# Side-chain replacements in a minibinder for Lcho_2556

The target is the UPF0434 protein Lcho_2556 from Leptothrix cholodnii.

Target sequence: MDTRLMDLLVCPLCKGPLAHDHATHELVCKADRLAFPIRDGIAVMLESQARSIDQPAAESAPADLSS

Starting binder: SMILNMILRMLEKIVKEALRNDDPPEMLQRFVRVWNMFLEILMRMVRTLRRMGRSGEAMRAMREIERETRRMDRMARRFFRLMIRKLDEQQHNQ

Folding the sequences together gives this model.
């Protein structure tokens, strides 16, 4: 998704502005403290898929190696 | 199926309206809202199919979901290009 289009999007909860976080590839709503992921160049603006910005991205959801 | 087809029709209607409408922010918001409905339903279906294991029926359903997802992705890319064109036209028409 083009950055000009990302600037047009608003938070689905409060309709406030979103900030593009280039390091995490997310659109951040500071008012709601939610980060919405960008998948395949499309913003995923679902609360159920949003990450709290108070929780870092947990990329290492580890597979349990022991039985 | 039937639910994913209904969502596809909603997205097609939005694309058709966007051809006539010169309000890209509103059209984009409507498209993304319906697209997010599709994603939520899709994630629920995938979650259900994963619980069913690797049966032949579950694998066929997953392949159908992948094909529908590719179709939706192509529609989304077409829509985004249309929105970019309208933004460029508005700047050029000043």
């Amino acid at each position: 998704m083009d950055t000009r289009l990302m600037d047009l999007l608003v938070c689905p909860l409060c309709k406030g502005p979103l900030a593009h976080d280039h390091a995490t590839h997310e659109l951040v709503c500071k008012a709601d403290r939610l980060a919405f992921p960008i998948r395949d160049g499309i913003a995923v603006m679902l609360e159920s898929q949003a990450r709290s910005i108070d929780q870092p991205a947990a990329e290492s959801a580890p597979a349990d190696l022991s039985s | 199926s039937m639910i994913l087809n209904m969502i596809l029709r909603m997205l097609e209607k939005i694309v058709k309206e966007a051809l006539r409408n010169d309000d890209p922010p509103e059209m984009l918001q409507r498209f993304v809202r319906v697209w997010n409905m599709f994603l939520e339903i899709l994630m629920r279906m995938v979650r259900t199919l994963r619980r069913m294991g690797r049966s032949g029926e579950a694998m066929r359903a997953m392949r159908e979901i992948e094909r529908e997802t590719r179709r939706m992705d192509r529609m989304a890319r077409r829509f985004f290009r249309l929105m970019i064109r309208k933004l460029d036209e508005q700047q050029h028409n000043q």

All structures and binding outcomes described here are computed predictions, not measurements.

## Helices 2 and 3 of the binder

Problem: The starting design is the current lead. What follows from changing P to M at position 25, in the binder's helix 2?

Solution: The mutant scores below the start and is set aside. Neither design has a reliably modelled position on the target, so contacts cannot explain the difference.

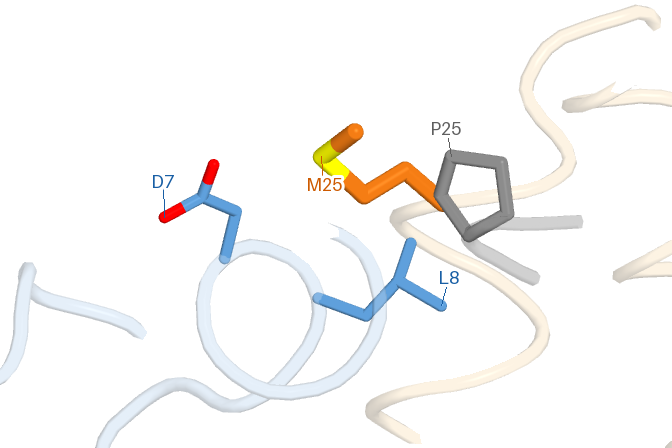
P to M at position 25 near target D7 and L8, with the old side chain gray, the new one orange and target residues blue. Each close-up shows one of several predicted models, with close polar atoms joined by dashes; the text goes by what most predictions agree on, which may be fewer bonds.

Problem: How does the binder fare with N to W at position 36 and L to Y at position 39, in helix 2, plus F to M at position 80, in helix 3?

Solution: It underperforms the start in silico. Helix 2 gains two bulky aromatic side chains while helix 3 loses one, but the docking stays uncertain and no single replacement can be blamed.

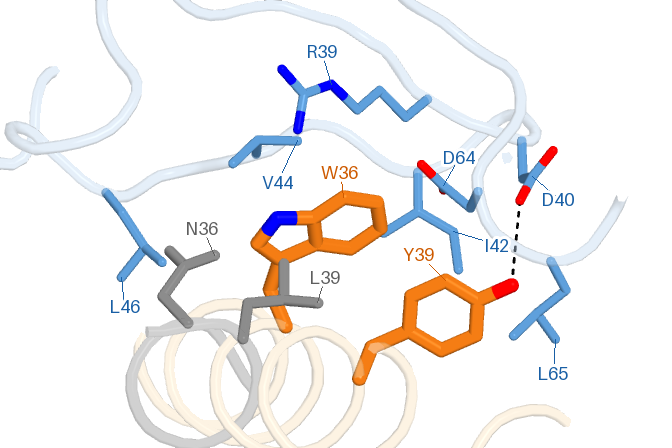
N to W at position 36 and L to Y at position 39, with target residues including I42, V44 and L46.

Problem: What about Q to F at position 29 and N to F at position 36, in helix 2, with I to K at position 84, in helix 3?

Solution: The combination is predicted to be damaging. Two amides able to form hydrogen bonds become nonpolar rings, and a hydrophobic side chain becomes charged. Without a dependable model of the complex, it is unclear which change matters.

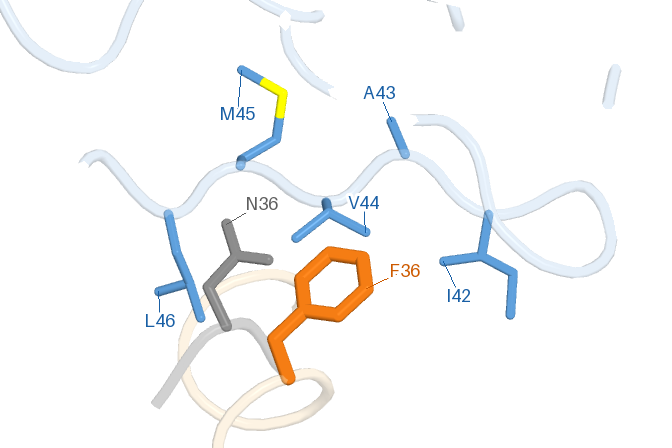
N to F at position 36, beside target residues I42 through L46.

Problem: Does helix 2 benefit from P to T at position 25, Q to K at position 29 and L to M at position 39?

Solution: No, this mutant scores below the start. It removes a rigid proline and adds a positive charge, but its placement is too uncertain to tie either change to a contact.

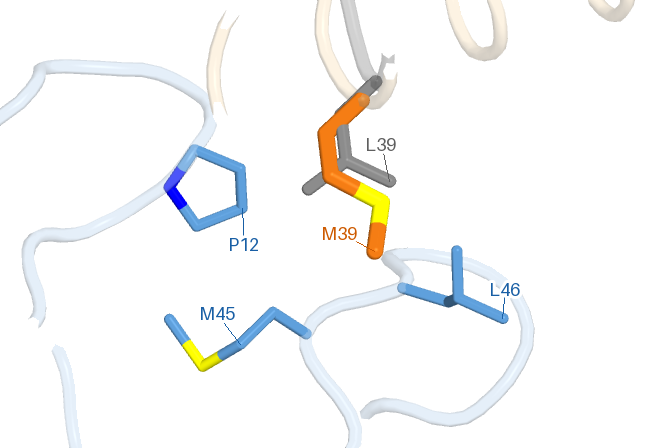
L to M at position 39 near target P12, M45 and L46, with the old binder overlaid on the new pose.

Problem: What is the effect of M to L at position 62, in helix 3?

Solution: The replacement is predicted to be tolerated, scoring about level with the start, which remains the current lead. One hydrophobic side chain replaces another of similar size, and the binding mode stays unresolved.

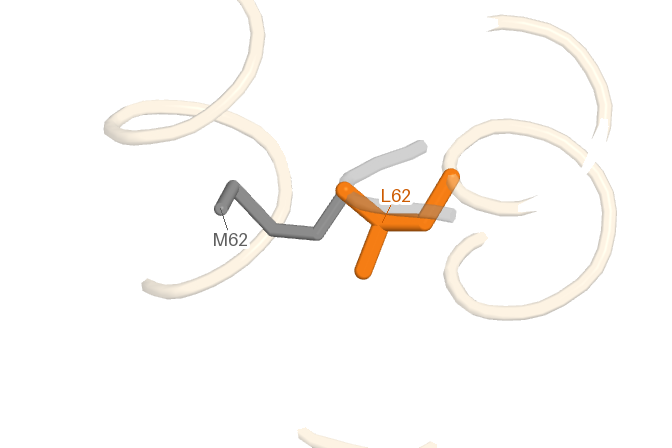
M to L at position 62, with no target residue close enough to be drawn.

Problem: Suppose helix 2 takes P to V at position 25 and L to R at position 39, and helix 3 takes I to W at position 84. What happens?

Solution: The mutant underperforms in silico. Backbone flexibility, charge and bulk all change together, and there are no trustworthy contacts to separate their effects.

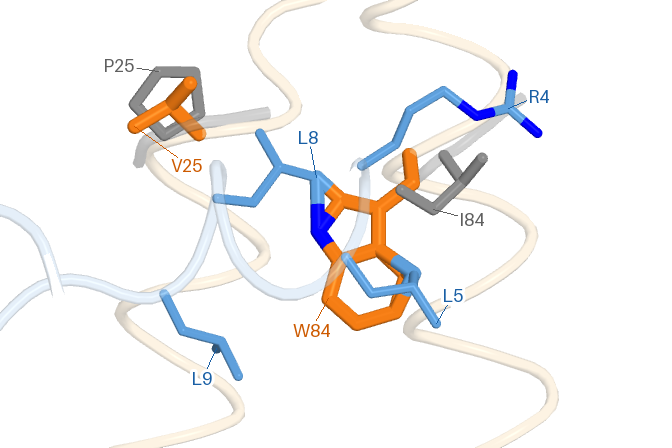
I to W at position 84 and P to V at position 25 near target R4, L5, L8 and L9, with the old binder overlaid on the new pose.

Problem: What does M to E at position 43, in helix 2, do?

Solution: The mutant scores about the same as the start and is not carried forward. Trading a hydrophobic side chain for an acidic one is a substantial chemical change, but neither design settles clearly on the target, so the tie says little about this position.

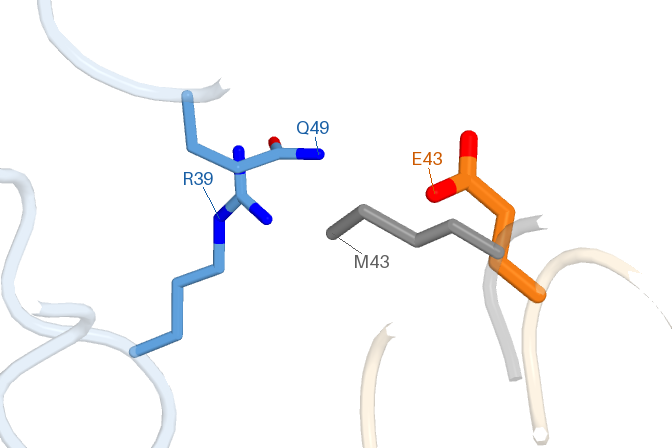
M to E at position 43, with target R39 and Q49.

Problem: How do L to F at position 28 and E to M at position 40, in helix 2, combine with F to V at position 80, in helix 3?

Solution: Together they score below the start. All three new side chains are hydrophobic, yet the binder still finds no convincing place on the target, leaving the cause open.

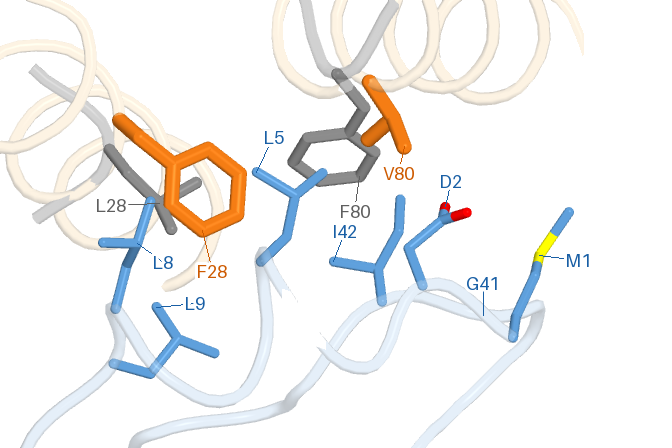
L to F at position 28 and F to V at position 80, with target residues including L5, L8, L9 and I42.

## Around the target's N-terminal helix

Problem: What comes of L to A at position 28, in helix 2, with I to N at position 84 and D to M at position 88, in helix 3?

Solution: These replacements are predicted to be damaging, and the start remains the current lead. Two large hydrophobic side chains become small or polar, and a negative charge disappears. The modelled complex is too doubtful to show which loss counts.

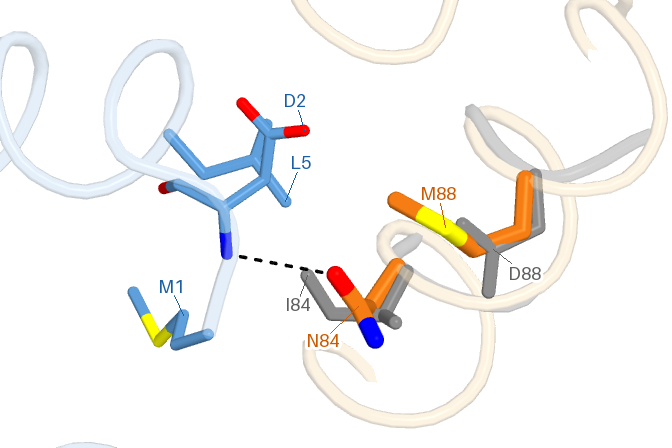
I to N at position 84 and D to M at position 88 near target M1, D2 and L5, with the old binder overlaid on the new pose.

Problem: How does the binder respond to V to A at position 15, in helix 1, with L to E at position 82 and D to E at position 88, in helix 3?

Solution: The mutant scores slightly above the start and becomes the current lead, with all three replacements kept. Its placement on the target is now clear enough to read contacts. Binder E88 forms a salt bridge with target R4, pairing a negative carboxylate with a positive guanidinium group. Binder A15 and E82 make no consistent contact with the target, though they could act through the binder's own fold. The small gain cannot be assigned to any one of the three.

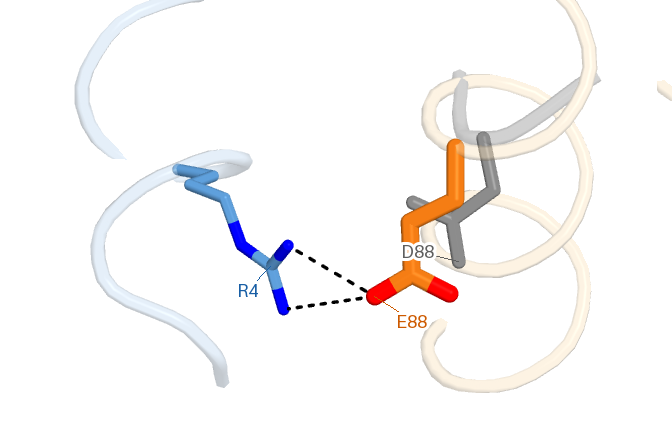
D to E at position 88, with target R4.

Problem: What happens with E to D at position 88 alone, which restores the starting residue in helix 3?

Solution: The replacement is predicted to be tolerated, scoring about level with the current lead, which keeps E88. Glutamate pairs with target R4, whereas with the shorter aspartate the binder's placement becomes uncertain again. Both carry the same charge, and the tie suggests that the longer side chain was not the main source of the previous gain.

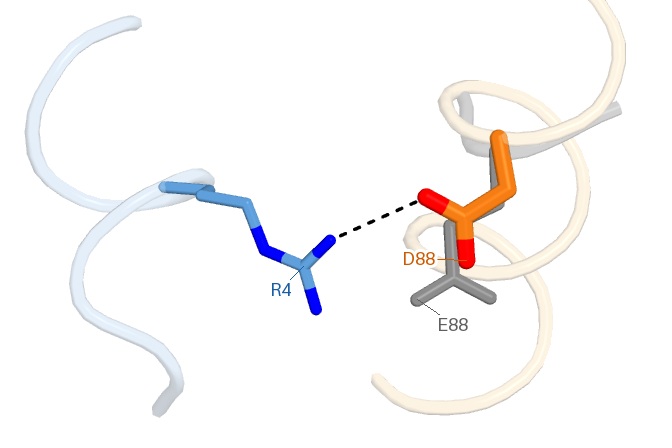
E to D at position 88, with target R4.

Problem: What is the effect of P to K at position 25, in helix 2?

Solution: This mutant underperforms the current lead in silico. Binder P25 rests against target L8, and with lysine there the complex is no longer reliably modelled. A compact, nonpolar ring probably suits that leucine, and proline may also help define the beginning of the helix. Methionine alone also scored below proline in the starting design, so charge is unlikely to be the whole explanation.

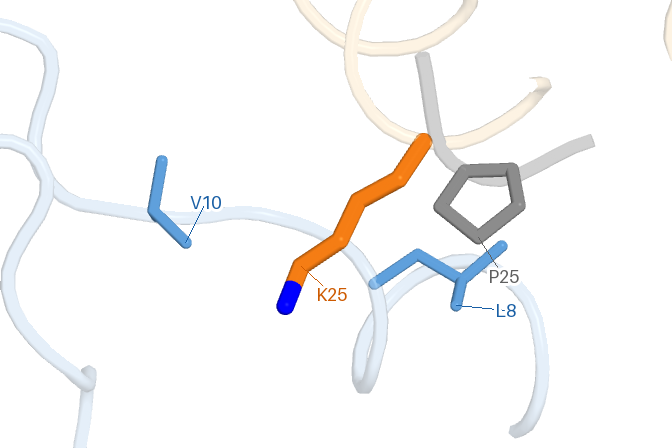
P to K at position 25, with target L8 and V10.

Problem: How does F to D at position 80, in helix 3, affect the complex?

Solution: It is predicted to destabilize the complex and is not kept. In the current lead, binder F80 lies against target M1, L5 and I42, linking hydrophobic residues from two separate stretches of the target chain. The aspartate mutant has no well-defined binding mode. A short, charged side chain presumably cannot cover this patch, and would be costly to remove from water.

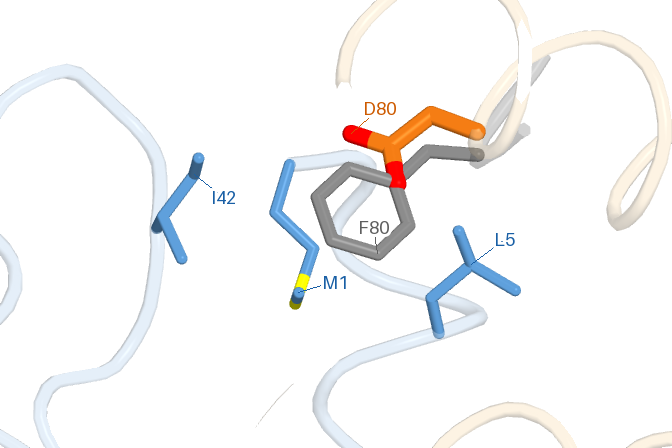
F to D at position 80, with target M1, L5 and I42.

Problem: One turn farther along helix 3, what follows from M to I at position 83?

Solution: The mutant scores below the current lead. Binder M83 contacts target L5, while the isoleucine version cannot be placed with confidence. Both residues are hydrophobic, so shape is the likely issue: methionine is long and flexible, whereas isoleucine branches close to the backbone and has less reach.

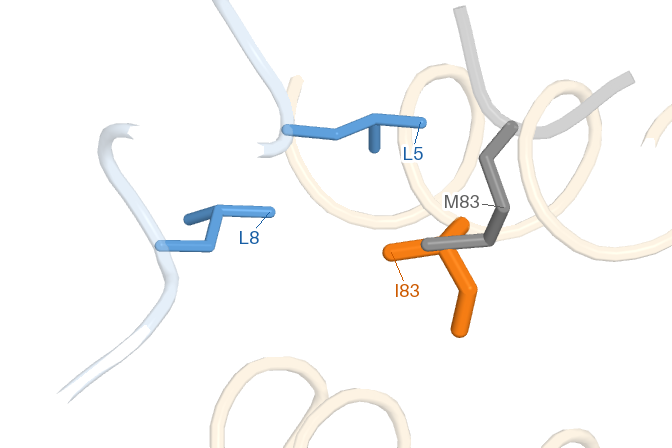
M to I at position 83, with target L5 and L8.

## The target's loops and the adjoining helix

Problem: What results from P to V at position 24 and Q to N at position 29, in helix 2, together with E to D at position 88, in helix 3?

Solution: The mutant outperforms the current lead in silico by a wide margin and takes its place, carrying all three replacements forward. Binder Q29 touched target V10 and hydrogen-bonded to its backbone. The shorter N29 bonds to the backbones of both target L8 and V10, and sits against target L9. Binder V24 only grazes target L8, where P24 had no consistent contact, and binder D88 retains the salt bridge to target R4. Elsewhere, binder N36 gains a hydrogen bond to the backbone of target A43.

A closer fit of the amide to the target's backbone is a plausible contributor, especially as E to D at position 88 was about neutral alone. However, no mutant separates position 29 from position 24, so the credit belongs to the combination.

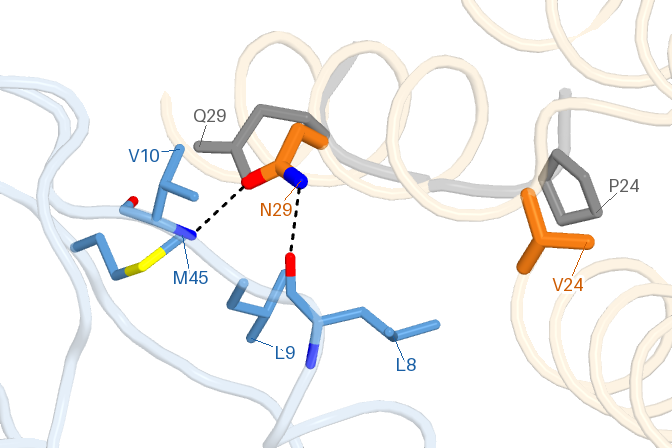
Q to N at position 29 and P to V at position 24, with target L8, L9, V10 and M45.

Problem: What does V to M at position 32, in helix 2, do?

Solution: The replacement is predicted to be advantageous, and this mutant becomes the current lead. Binder V32 touched target L9 and M45; methionine keeps both contacts and also reaches target A43. Its longer, flexible side chain probably fills the space among these nonpolar residues more completely. Binder N36 loses its hydrogen bond to the backbone of target A43, which suggests that this particular bond is dispensable.

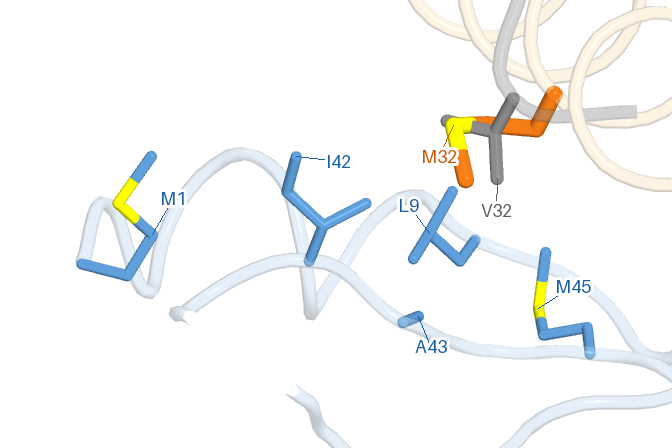
V to M at position 32, with target residues including L9, A43 and M45.

Problem: Suppose helix 3 takes F to D at position 80, I to L at position 84 and R to E at position 85. How does the mutant compare?

Solution: It scores far below the current lead. Binder D80 still touches target L5 but loses the contact that F80 made with target I42. Binder L84 meets target D2 and L5 just as I84 did, and position 85 has no lasting contact with either residue in place. Helix 2 shifts its contacts too: binder L28 parts from target L8, binder M43 parts from target Q49, and the hydrogen bond from binder N36 moves from the backbone of target M45 to that of A43.

Aspartate at position 80 was already predicted to be damaging alone, so it is the likeliest cause, although the other two replacements may add to the loss.

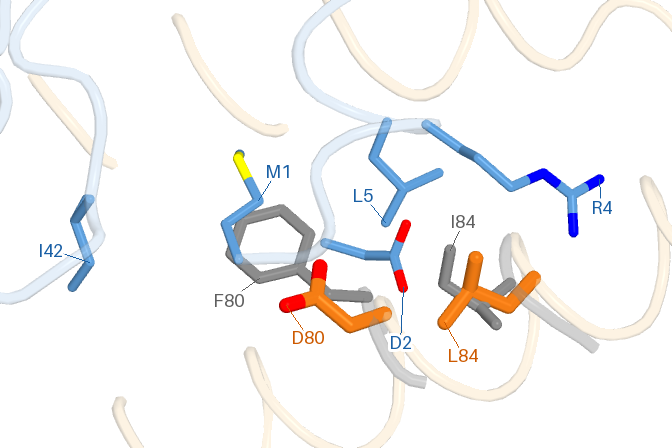
I to L at position 84 and F to D at position 80, with target residues including D2, L5 and I42.

Problem: What happens when helix 2 takes L to E at position 28, M to E at position 32 and E to I at position 40?

Solution: The combination is predicted to destabilize the complex severely, and the current lead stands. Before the change, binder L28 nestles among target L5, L8 and L9, binder M32 covers target L9, A43 and M45, and binder E40 leans on target L46. Afterward, no dependable arrangement remains. Two carboxylates facing a hydrophobic surface are a likely reason, and they may also repel each other from adjacent helical turns, but none of the three replacements is tested alone.

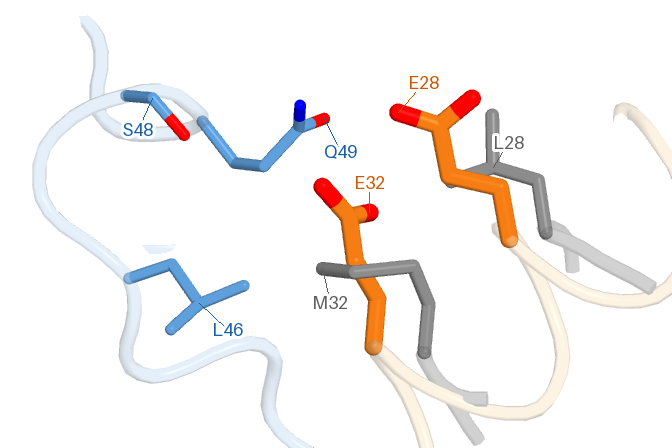
M to E at position 32 and L to E at position 28 near target L46, S48 and Q49, with the old binder overlaid on the new pose.

Problem: What is the effect of D to L at position 73, in helix 3?

Solution: It is predicted to be tolerated, scoring about the same as the current lead, and is not adopted. Aspartate and leucine alike only brush target I42, while binder L87 loses its contact with target L8 in the mutant. Position 73 seems to lie too near the edge of the interface for a hydrophobic side chain to add much.

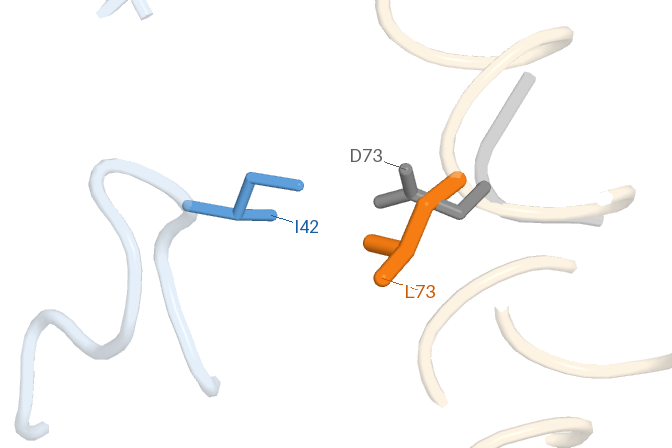
D to L at position 73, with target I42.

## The complete interface

The best design of the series is the mutant that introduces V to M at position 32, and it scores far above the start. It also carries V to A at position 15, P to V at position 24, Q to N at position 29 and L to E at position 82. Position 88 is back to its starting aspartate. The interface of this design is predicted with confidence.

Final binder: SMILNMILRMLEKIAKEALRNDDVPEMLNRFMRVWNMFLEILMRMVRTLRRMGRSGEAMRAMREIERETRRMDRMARRFFREMIRKLDEQQHNQ

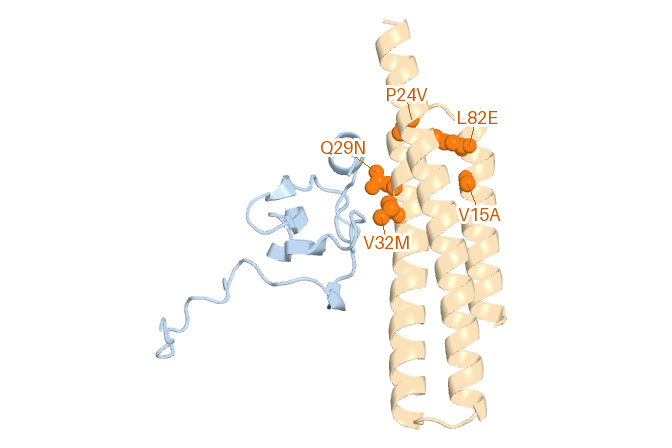
The whole final complex, with the target pale blue, the binder pale orange and the side chains that differ from the start as orange spheres.

The predictions favor a binder whose helices 2 and 3 present a hydrophobic face to target L5, L8 and L9 and to the target loop from I42 to L46. On helix 2, that means a compact proline at position 25, leucine at 28 and a long, flexible methionine at 32, with binder W35 against target I42. On helix 3, it means a large nonpolar side chain such as phenylalanine at position 80 and methionine in preference to isoleucine at 83, with binder I84 and L87 completing the face.

Around this core, the top-scoring model uses short amides to meet the target's backbone: binder N29 bonds to target L8 and V10, and binder N36 to target M45. An acidic residue at position 88 pairs with target R4, and aspartate and glutamate score alike there. Binder E40 and M43 extend the contact to target L46 and Q49, respectively.

The predictions argue against replacing the proline at position 25 and against acidic side chains in the hydrophobic face, most clearly at position 80 and probably at 28 and 32. Extra hydrophobicity at the rim, as at position 73, brings no predicted gain.